How does a small helical protein grip the face of a β-sheet? The site here, on S-adenosylmethionine decarboxylase proenzyme from Desulfobacterales, mixes hydrophobic and aromatic side chains with glycines, polar groups and charges. A binder has to cover the greasy parts while finding partners for the polar atoms it buries. Every structure and outcome below comes from computational prediction, and none from a lab measurement.

Target sequence: MNSHEAVTQLNIDCYGCGGDLNNKDQIVRIAERAAKQVGATVLGSGSVSYPARGITAVVFLAESHILVSTYPEYRYAIVEIFMCNSQADPGECWTYLYDYLQPAQISINKEVHYVGNGNGLVLNKASRHIES

Starting binder, with 80 residues: DDDDFARDMRRFLNFLFRFARSIYRILIANGASPESVAIYKSILNLIDELRTNPYSEVQARPMLREIVRLIQRLRRLARQ

This is the structural model for those sequences.
């Protein structure tokens, strides 16, 4: 049995969004559709709307999650896509959110984590510097 | 309005709590570690704080993101 599992986390800052950043139900629907299109199983979803404006939405998947947090006053959104199964493409999932949010500019931070109990190769060169 | 927000937040926090609890039940069945117990307690504490305090949206957003991050850490431990 292959024990190699990779988790990809995309953290995407979305600037100048042209989409509707206040419709939590639509944002949840888009995130659920994105997950289903890449073959992920939705375990549950939830969202909250803030009094003035903006929402936070999360969709939990079998081994993953999608989180969207919006700040309409800045036309800004944060998208976190955490995919535990390498068979699911977080970039393809992002395409559905991109089409809805319509950002003018984005900043993407990608992290890959190898899931394990710490046996085998361990790199202990941690924390010696700050990335810029 | 504020009444709608409070009801909406309560519903969202209940969802997060039930999801975290379902993961924790799996951990207990397989011998929960002290680390997983501590993470579950942290999740419960954050949820309780949001339930009992009238936090602004500025404060609530990072707390909700932290709850989600802790749930994912708990799920990772459940796979071990």
């Amino acid at each position: 049995m292959n024990s190699h599992e990779a988790v990809t986390q995309l953290n995407i800052d979305c600037y100048g969004c042209g989409g509707d950043l206040n419709n939590k139900d639509q944002i949840v629907r888009i995130a659920e559709r994105a997950a289903k299109q890449v073959g992920a199983t939705v375990l549950g979803s939830g969202s909250v709307s803030y009094p003035a404006r903006g929402i936070t939405a999360v969709v939990f998947l079998a081994e993953s999650h999608i989180l969207v947090s919006t700040y309409p006053e800045y036309r800004y959104a944060i998208v976190e896509i955490f995919m535990c199964n390498s068979q699911a493409d977080p970039g393809e999932c992002w395409t559905y959110l991109y089409d809805y949010l319509q950002p003018a500019q984005i900043s993407i931070n990608k992290e890959v984590h190898y899931v394990g109990n710490g046996n085998g190769l361990v790199l202990n060169k941690a924390s010696r510097h700050i990335e810029s | 309005d504020d009444d709608d927000f409070a009801r909406d937040m309560r519903r969202f926090l209940n969802f997060l709590f039930r999801f975290a609890r379902s993961i924790y039940r799996i951990l207990i069945a397989n011998g929960a570690s002290p680390e997983s117990v501590a993470i579950y307690k942290s999740i419960l504490n954050l949820i309780d704080e949001l339930r009992t305090n009238p936090y602004s949206e500025v404060q609530a957003r990072p707390m909700l993101r932290e709850i989600v991050r802790l749930i994912q850490r708990l799920r990772r431990l459940a796979r071990q």

The binder meets the target through helices 1 and 3. Each variant is built on the incumbent, the best design up to that point, and compared with it.

## Variant 1: M9S and F12N

Both mutations are in binder helix 1, where M9 rests against target V48 and F12 covers target G46, S47, V48, T56 and V58. Relative to the incumbent, M9S with F12N is predicted to make a far poorer binder, and the starting design stays.

No reliable bound arrangement emerges, so there are no new contacts to read. Small polar side chains are probably ill suited to covering the target's valines, though the loss cannot be divided between the two mutations.

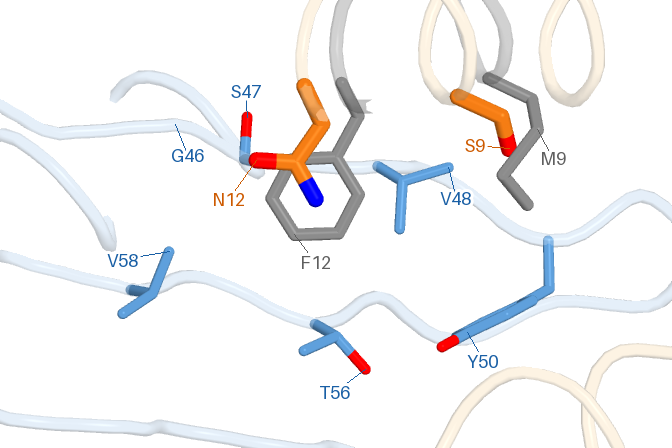
M9S and F12N near target G46, V48, T56 and V58, with old side chains in gray, new ones in orange and target residues in blue. In every panel, a dashed line is a polar contact in that particular model; the discussion ignores those that don't recur across predictions.

## Variant 2: N14D

Binder N14 lies in helix 1 and has no lasting contact with the target. N14D has a neutral influence on predicted binding and is not kept.

The aspartate also stays clear of the target, which may explain why the added charge makes no difference.

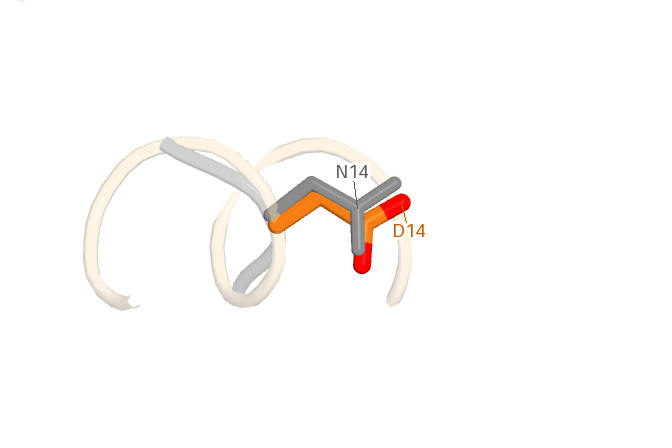
N14D, with no target residue near enough to be drawn.

## Variant 3: M9G

This variant changes only binder M9, the helix 1 neighbor of target V48. The M9G mutation severely compromises predicted affinity and is discarded.

Glycine only grazes V48. The likely cost is the lost hydrophobic cover, perhaps compounded by glycine's tendency to loosen a helix.

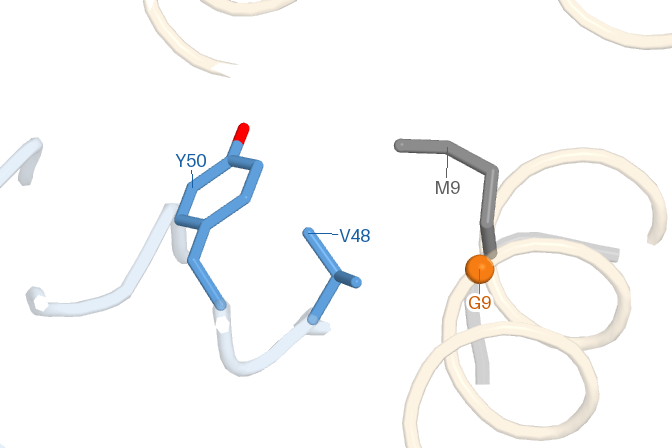
M9G beside target V48 and Y50.

## Variant 4: F15S, E57N and R61E

In binder helix 1, F15 lies across target G44, S45, G46, V58 and F60. In helix 3, E57 touches target Y50 and sits near the like charge of E73, while R61 leans on Y50 and Y71 and hydrogen-bonds to the T70 backbone. With F15S, E57N and R61E in place, the binder is predicted to underperform the incumbent, so none is kept.

Binder S15 just brushes target S45. N57 touches Y50 and Y71, and E61 trades the arginine's partners for a hydrogen bond to S69. Elsewhere, binder L64 reaches target T56 and Q72 bonds to the S64 backbone. These gains probably fail to repay the lost ring and arginine contacts.

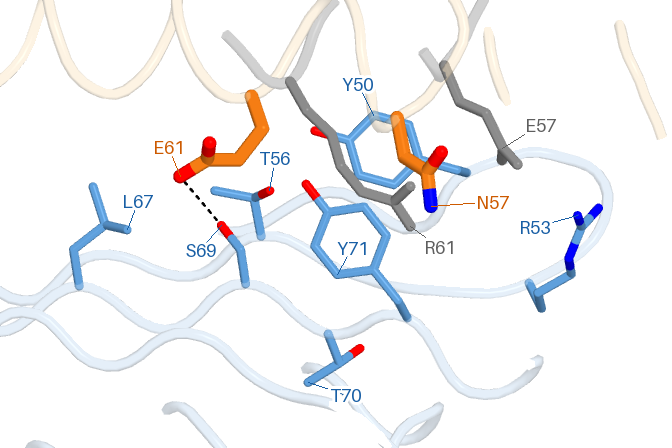
R61E and E57N among target Y50, S69, T70 and Y71.

## Variant 5: L16Q and Q72G

Binder L16, in helix 1, touches target F60. Binder Q72, in helix 3, hydrogen-bonds to target H65 and lies against both it and F82. Together, L16Q and Q72G make a much poorer binder in the prediction, and the incumbent stands.

The complex cannot be modelled with confidence. A polar amide beside F60 and a missing side chain beside H65 are both plausible causes.

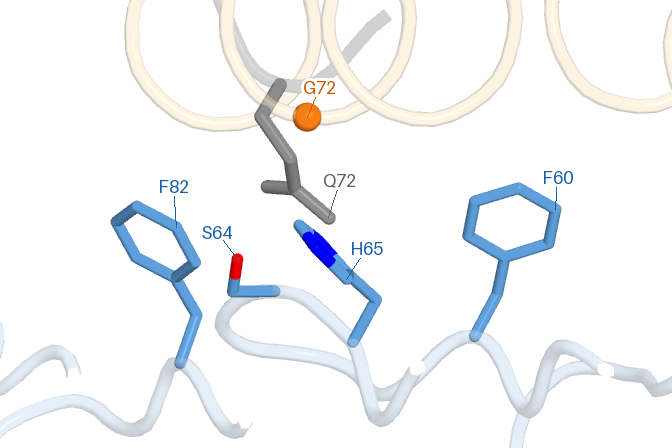
Q72G near target F60, S64, H65 and F82.

## Variant 6: F15R, E57D and Q72R

Binder F15 covers the target's G44–G46 stretch along with V58 and F60, E57 touches Y50, and Q72 engages H65 and F82. The combination of F15R, E57D and Q72R disfavors predicted binding and is dropped.

R15 hydrogen-bonds to the target S45 backbone but gives up the ring's broad coverage. D57 still touches Y50, while R72 keeps F82 and loses H65. Binder R75 also loses its bond to the target L61 backbone. As in variant 4, a flat ring may suit the glycine-rich strand better than a polar side chain, but neither variant tests that alone.

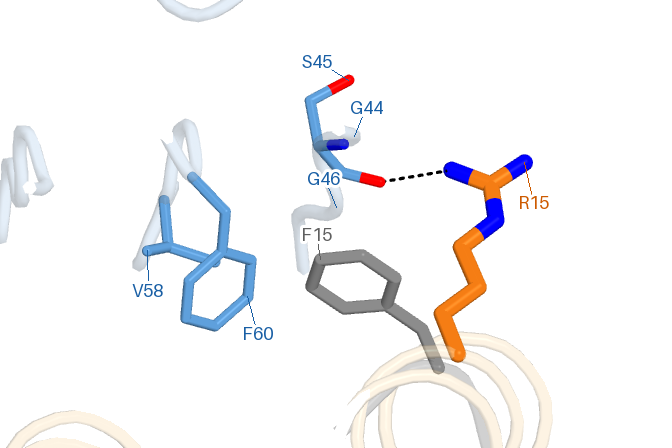
F15R over target G44, S45, G46, V58 and F60.

## Variant 7: F5Y, S33T and I39V

Binder F5, in helix 1, sits against target V48, S49, Y50 and P51. Binder S33, in a loop, and I39, in helix 2, make no consistent target contact. F5Y, S33T and I39V together boost predicted affinity, and this variant becomes the incumbent.

Y5 touches the same residues as the phenylalanine, and T33 and V39 remain off the interface. The contacts do not explain the gain, and no single mutation can be credited.

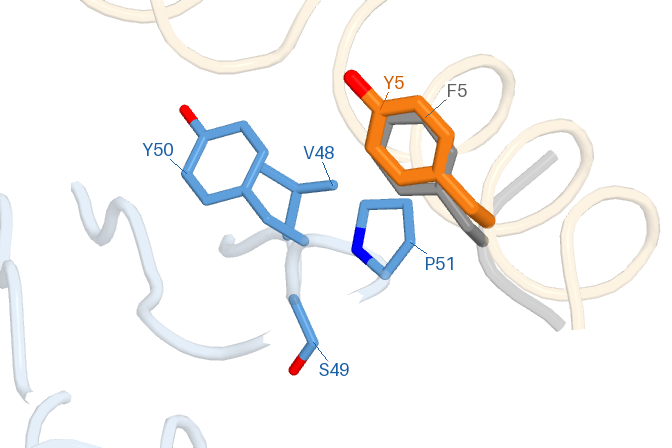
F5Y against target V48, S49, Y50 and P51.

## Variant 8: M9L

The partner of binder M9 is again target V48. With M9L in place, the binder is expected to match the incumbent, and methionine is retained.

Leucine keeps the V48 contact, and binder L64 picks up target Y50. Set beside M9G, this suggests that position 9 needs a helix-friendly hydrophobic side chain, not necessarily methionine.

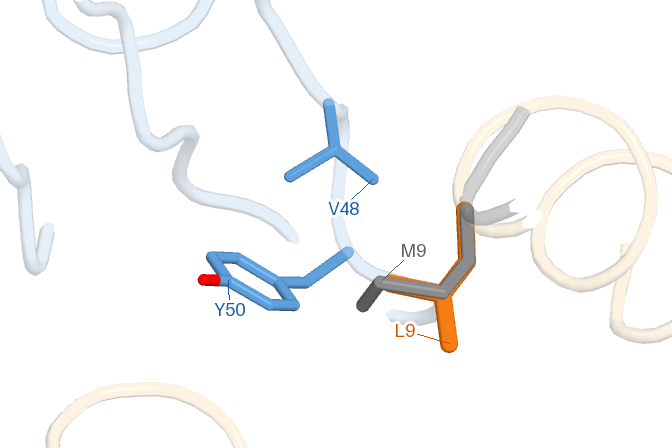
M9L beside target V48 and Y50.

## Variant 9: Y5V and L16F

In binder helix 1, Y5 spans target V48 through P51, and L16 meets target F60. Y5V with L16F yields a binder predicted to be equivalent to the incumbent, and neither is adopted.

V5 touches only P51, whereas F16 reaches V58 as well as F60. In helix 3, binder E57 gains target R53, R65 exchanges I78 for E80, and V68 loses L67. Lost and gained packing may cancel, or both positions may simply tolerate other hydrophobic residues.

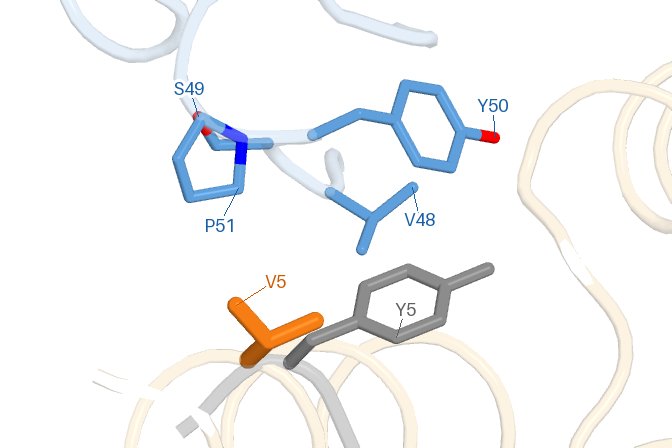
Y5V near target V48, S49, Y50 and P51.

## Variant 10: R76K

Binder R76, in helix 3, rests against target F82. R76K has no appreciable influence on modelled binding, so arginine stays.

Lysine keeps the charge but makes no persistent target contact, suggesting that this touch on F82 contributes little.

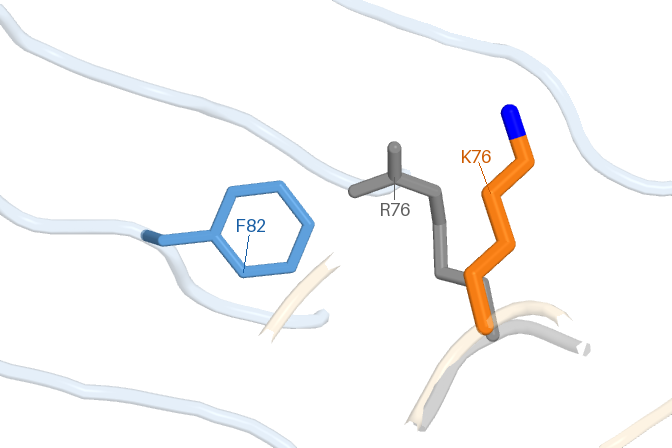
R76K near target F82.

## Variant 11: Q72T

Binder Q72 lies against target H65 and F82 and hydrogen-bonds to the histidine. The Q72T mutation raises predicted affinity and joins the incumbent.

Threonine preserves the H65 bond and the F82 contact and adds contact with target S64. Binder R69 now reaches target E80. Binder R75 shifts onto L43 and A62, giving up E63 and its backbone bonds to L61 and S64. A compact side chain with both a hydroxyl and a methyl probably fits this half-polar, half-aromatic spot with less flexibility to surrender than glutamine.

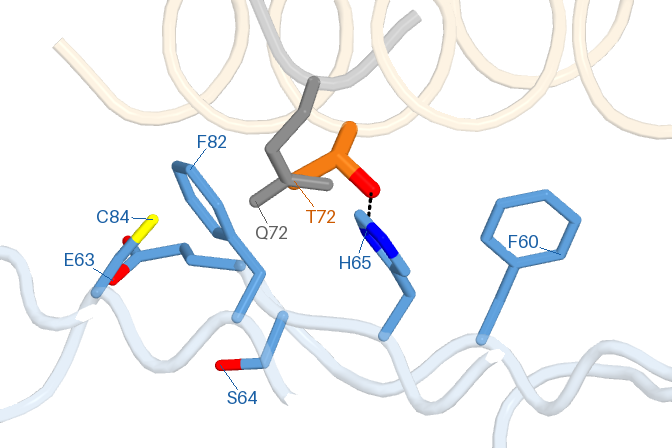
Q72T among target F60, S64, H65 and F82.

## Variant 12: R79A

Near the end of binder helix 3, R79 lies alongside target E63 and forms a salt bridge with it. With R79A in place, the binder appears in the prediction to match the incumbent, and R79 is kept.

Alanine still touches E63 but cannot pair with its charge. The bridge is probably worth little, as is common where water can compete for both partners.

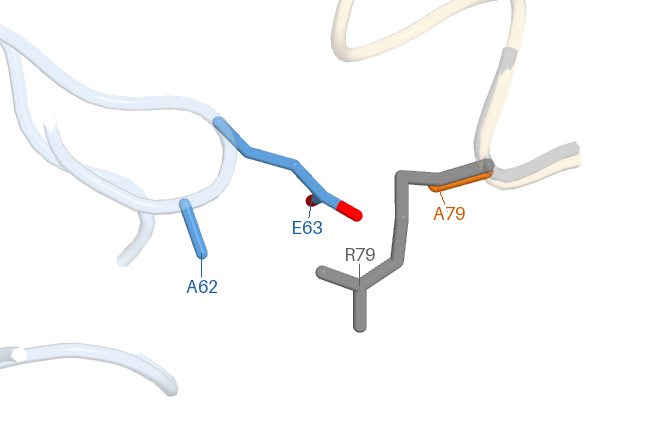
R79A beside target A62 and E63.

## Variant 13: R65A and R75Q

In binder helix 3, R65 contacts target L67 and I78 and forms a salt bridge with E80. R75 touches target L43 and A62 and bonds to the A62 backbone. R65A with R75Q makes a better binder by prediction, and both are carried forward.

A65 has only glancing contact with L67, and binder R61 loses a hydrogen bond to target S69. Q75 touches E63 and hydrogen-bonds to the backbone of L61 and E63. The amide may fit this turn better than arginine, or removing R65 may relieve crowding; the pair does not separate these possibilities.

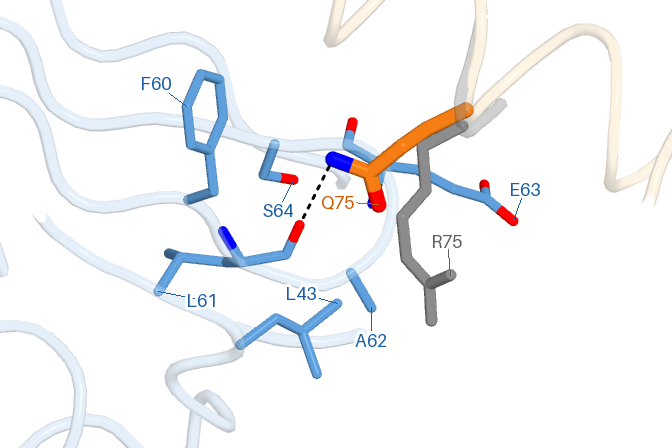
R75Q near target L43, L61, A62 and E63.

## Variant 14: R11Y, A65R and V68W

Binder R11, in helix 1, sits near the like charge of target K24. In helix 3, A65 skims target L67, and V68 nestles among V58, F60, H65 and L67. The set of R11Y, A65R and V68W strongly disfavors predicted binding and is rejected.

Y11 finds no stable partner, R65 only brushes I78 and E80, and W68 has the same neighbors as valine. Binder R61 regains its bond to target S69, but T72 loses S64, Q75 loses its E63 backbone bond, and R79 loses a salt bridge with E5. The bulky tryptophan may push this end of helix 3 away, though it is not tested alone.

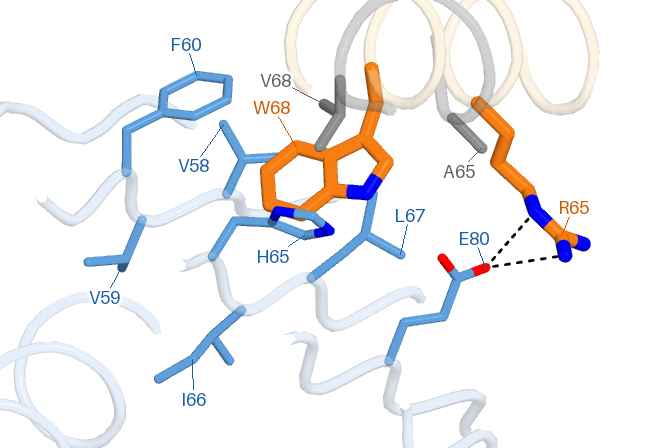
V68W and A65R near target V58, F60, H65, L67 and E80.

## Variant 15: D1S

Binder D1, in the loop at the start of the chain, has no regular contact with the target. The D1S mutation spares predicted affinity and is not taken up.

Serine is likewise unengaged, so the charge here probably matters little to the interface.

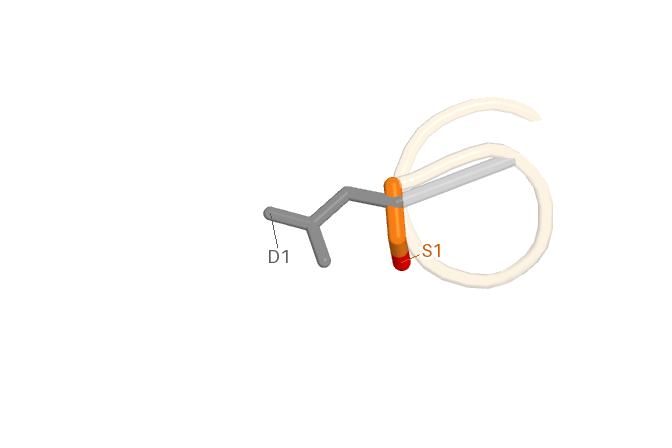
D1S, with no target residue close enough to show.

## Variant 16: D8Y and T72I

Binder D8, in helix 1, forms a salt bridge with target K24, touches V48 and hydrogen-bonds to the S49 backbone. Binder T72 contacts target S64 and F82 and bonds to H65. With D8Y and T72I in place, the binder is predicted to fall far short of the incumbent, which is retained.

Y8 merely rests on S49. I72 touches F60, H65 and F82 but has no hydroxyl to bond with, and binder Q75 loses its hold on E63. Replacing matched polar interactions with nonpolar contact probably explains the drop, although either mutation could dominate.

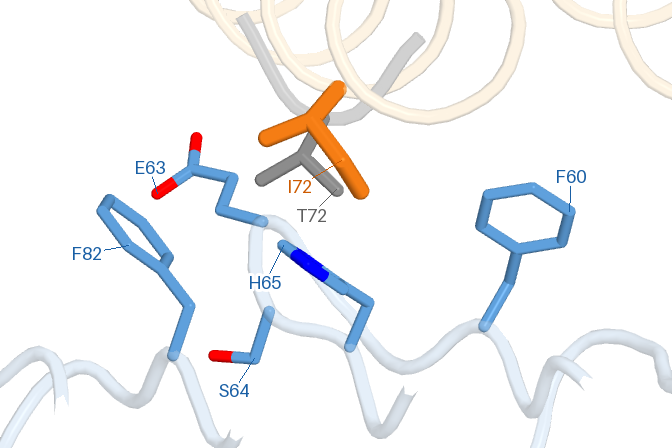
T72I among target F60, S64, H65 and F82.

## The resulting design

The best design overall is variant 13, which carries F5Y, S33T, I39V, R65A, Q72T and R75Q. It is predicted to bind far better than the starting design, with a confidently modelled interface.

Final sequence: DDDDYARDMRRFLNFLFRFARSIYRILIANGATPESVAVYKSILNLIDELRTNPYSEVQARPMLAEIVRLITRLQRLARQ

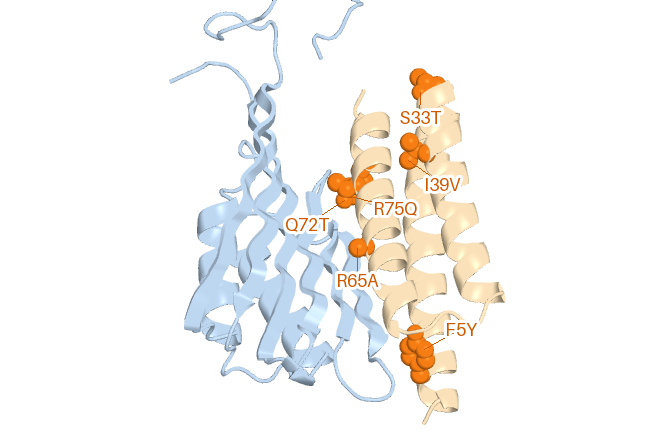
The whole final complex, with the target in pale blue, the binder in pale orange and side chains that differ from the start as orange spheres.

## What this target wants

The predictions favor hydrophobic cover for the sheet from binder helix 1: methionine or leucine at position 9 against target V48, F12 and F15 over the glycine-rich strand, and L16 and F19 around target F60. Binder Y5 covers the target's Y50–P51 loop, though it may be replaceable. From helix 3, V68 and I71 also meet target F60.

Around this core, the favored designs have well-matched polar groups. Binder D8 pairs with target K24 and the S49 backbone, R61 with the T70 backbone, T72 with H65, and Q75, introduced alongside A65, with the L61 and E63 backbone. Binder positions 1, 14, 76 and 79 tolerate the substitutions tried.

The predictions argue most directly against glycine at binder position 9. On evidence from combined mutations, they also discourage polar replacements at 9, 12, 15 and 16, tryptophan at 68, and the loss of hydrogen-bonding groups at 8 and 72.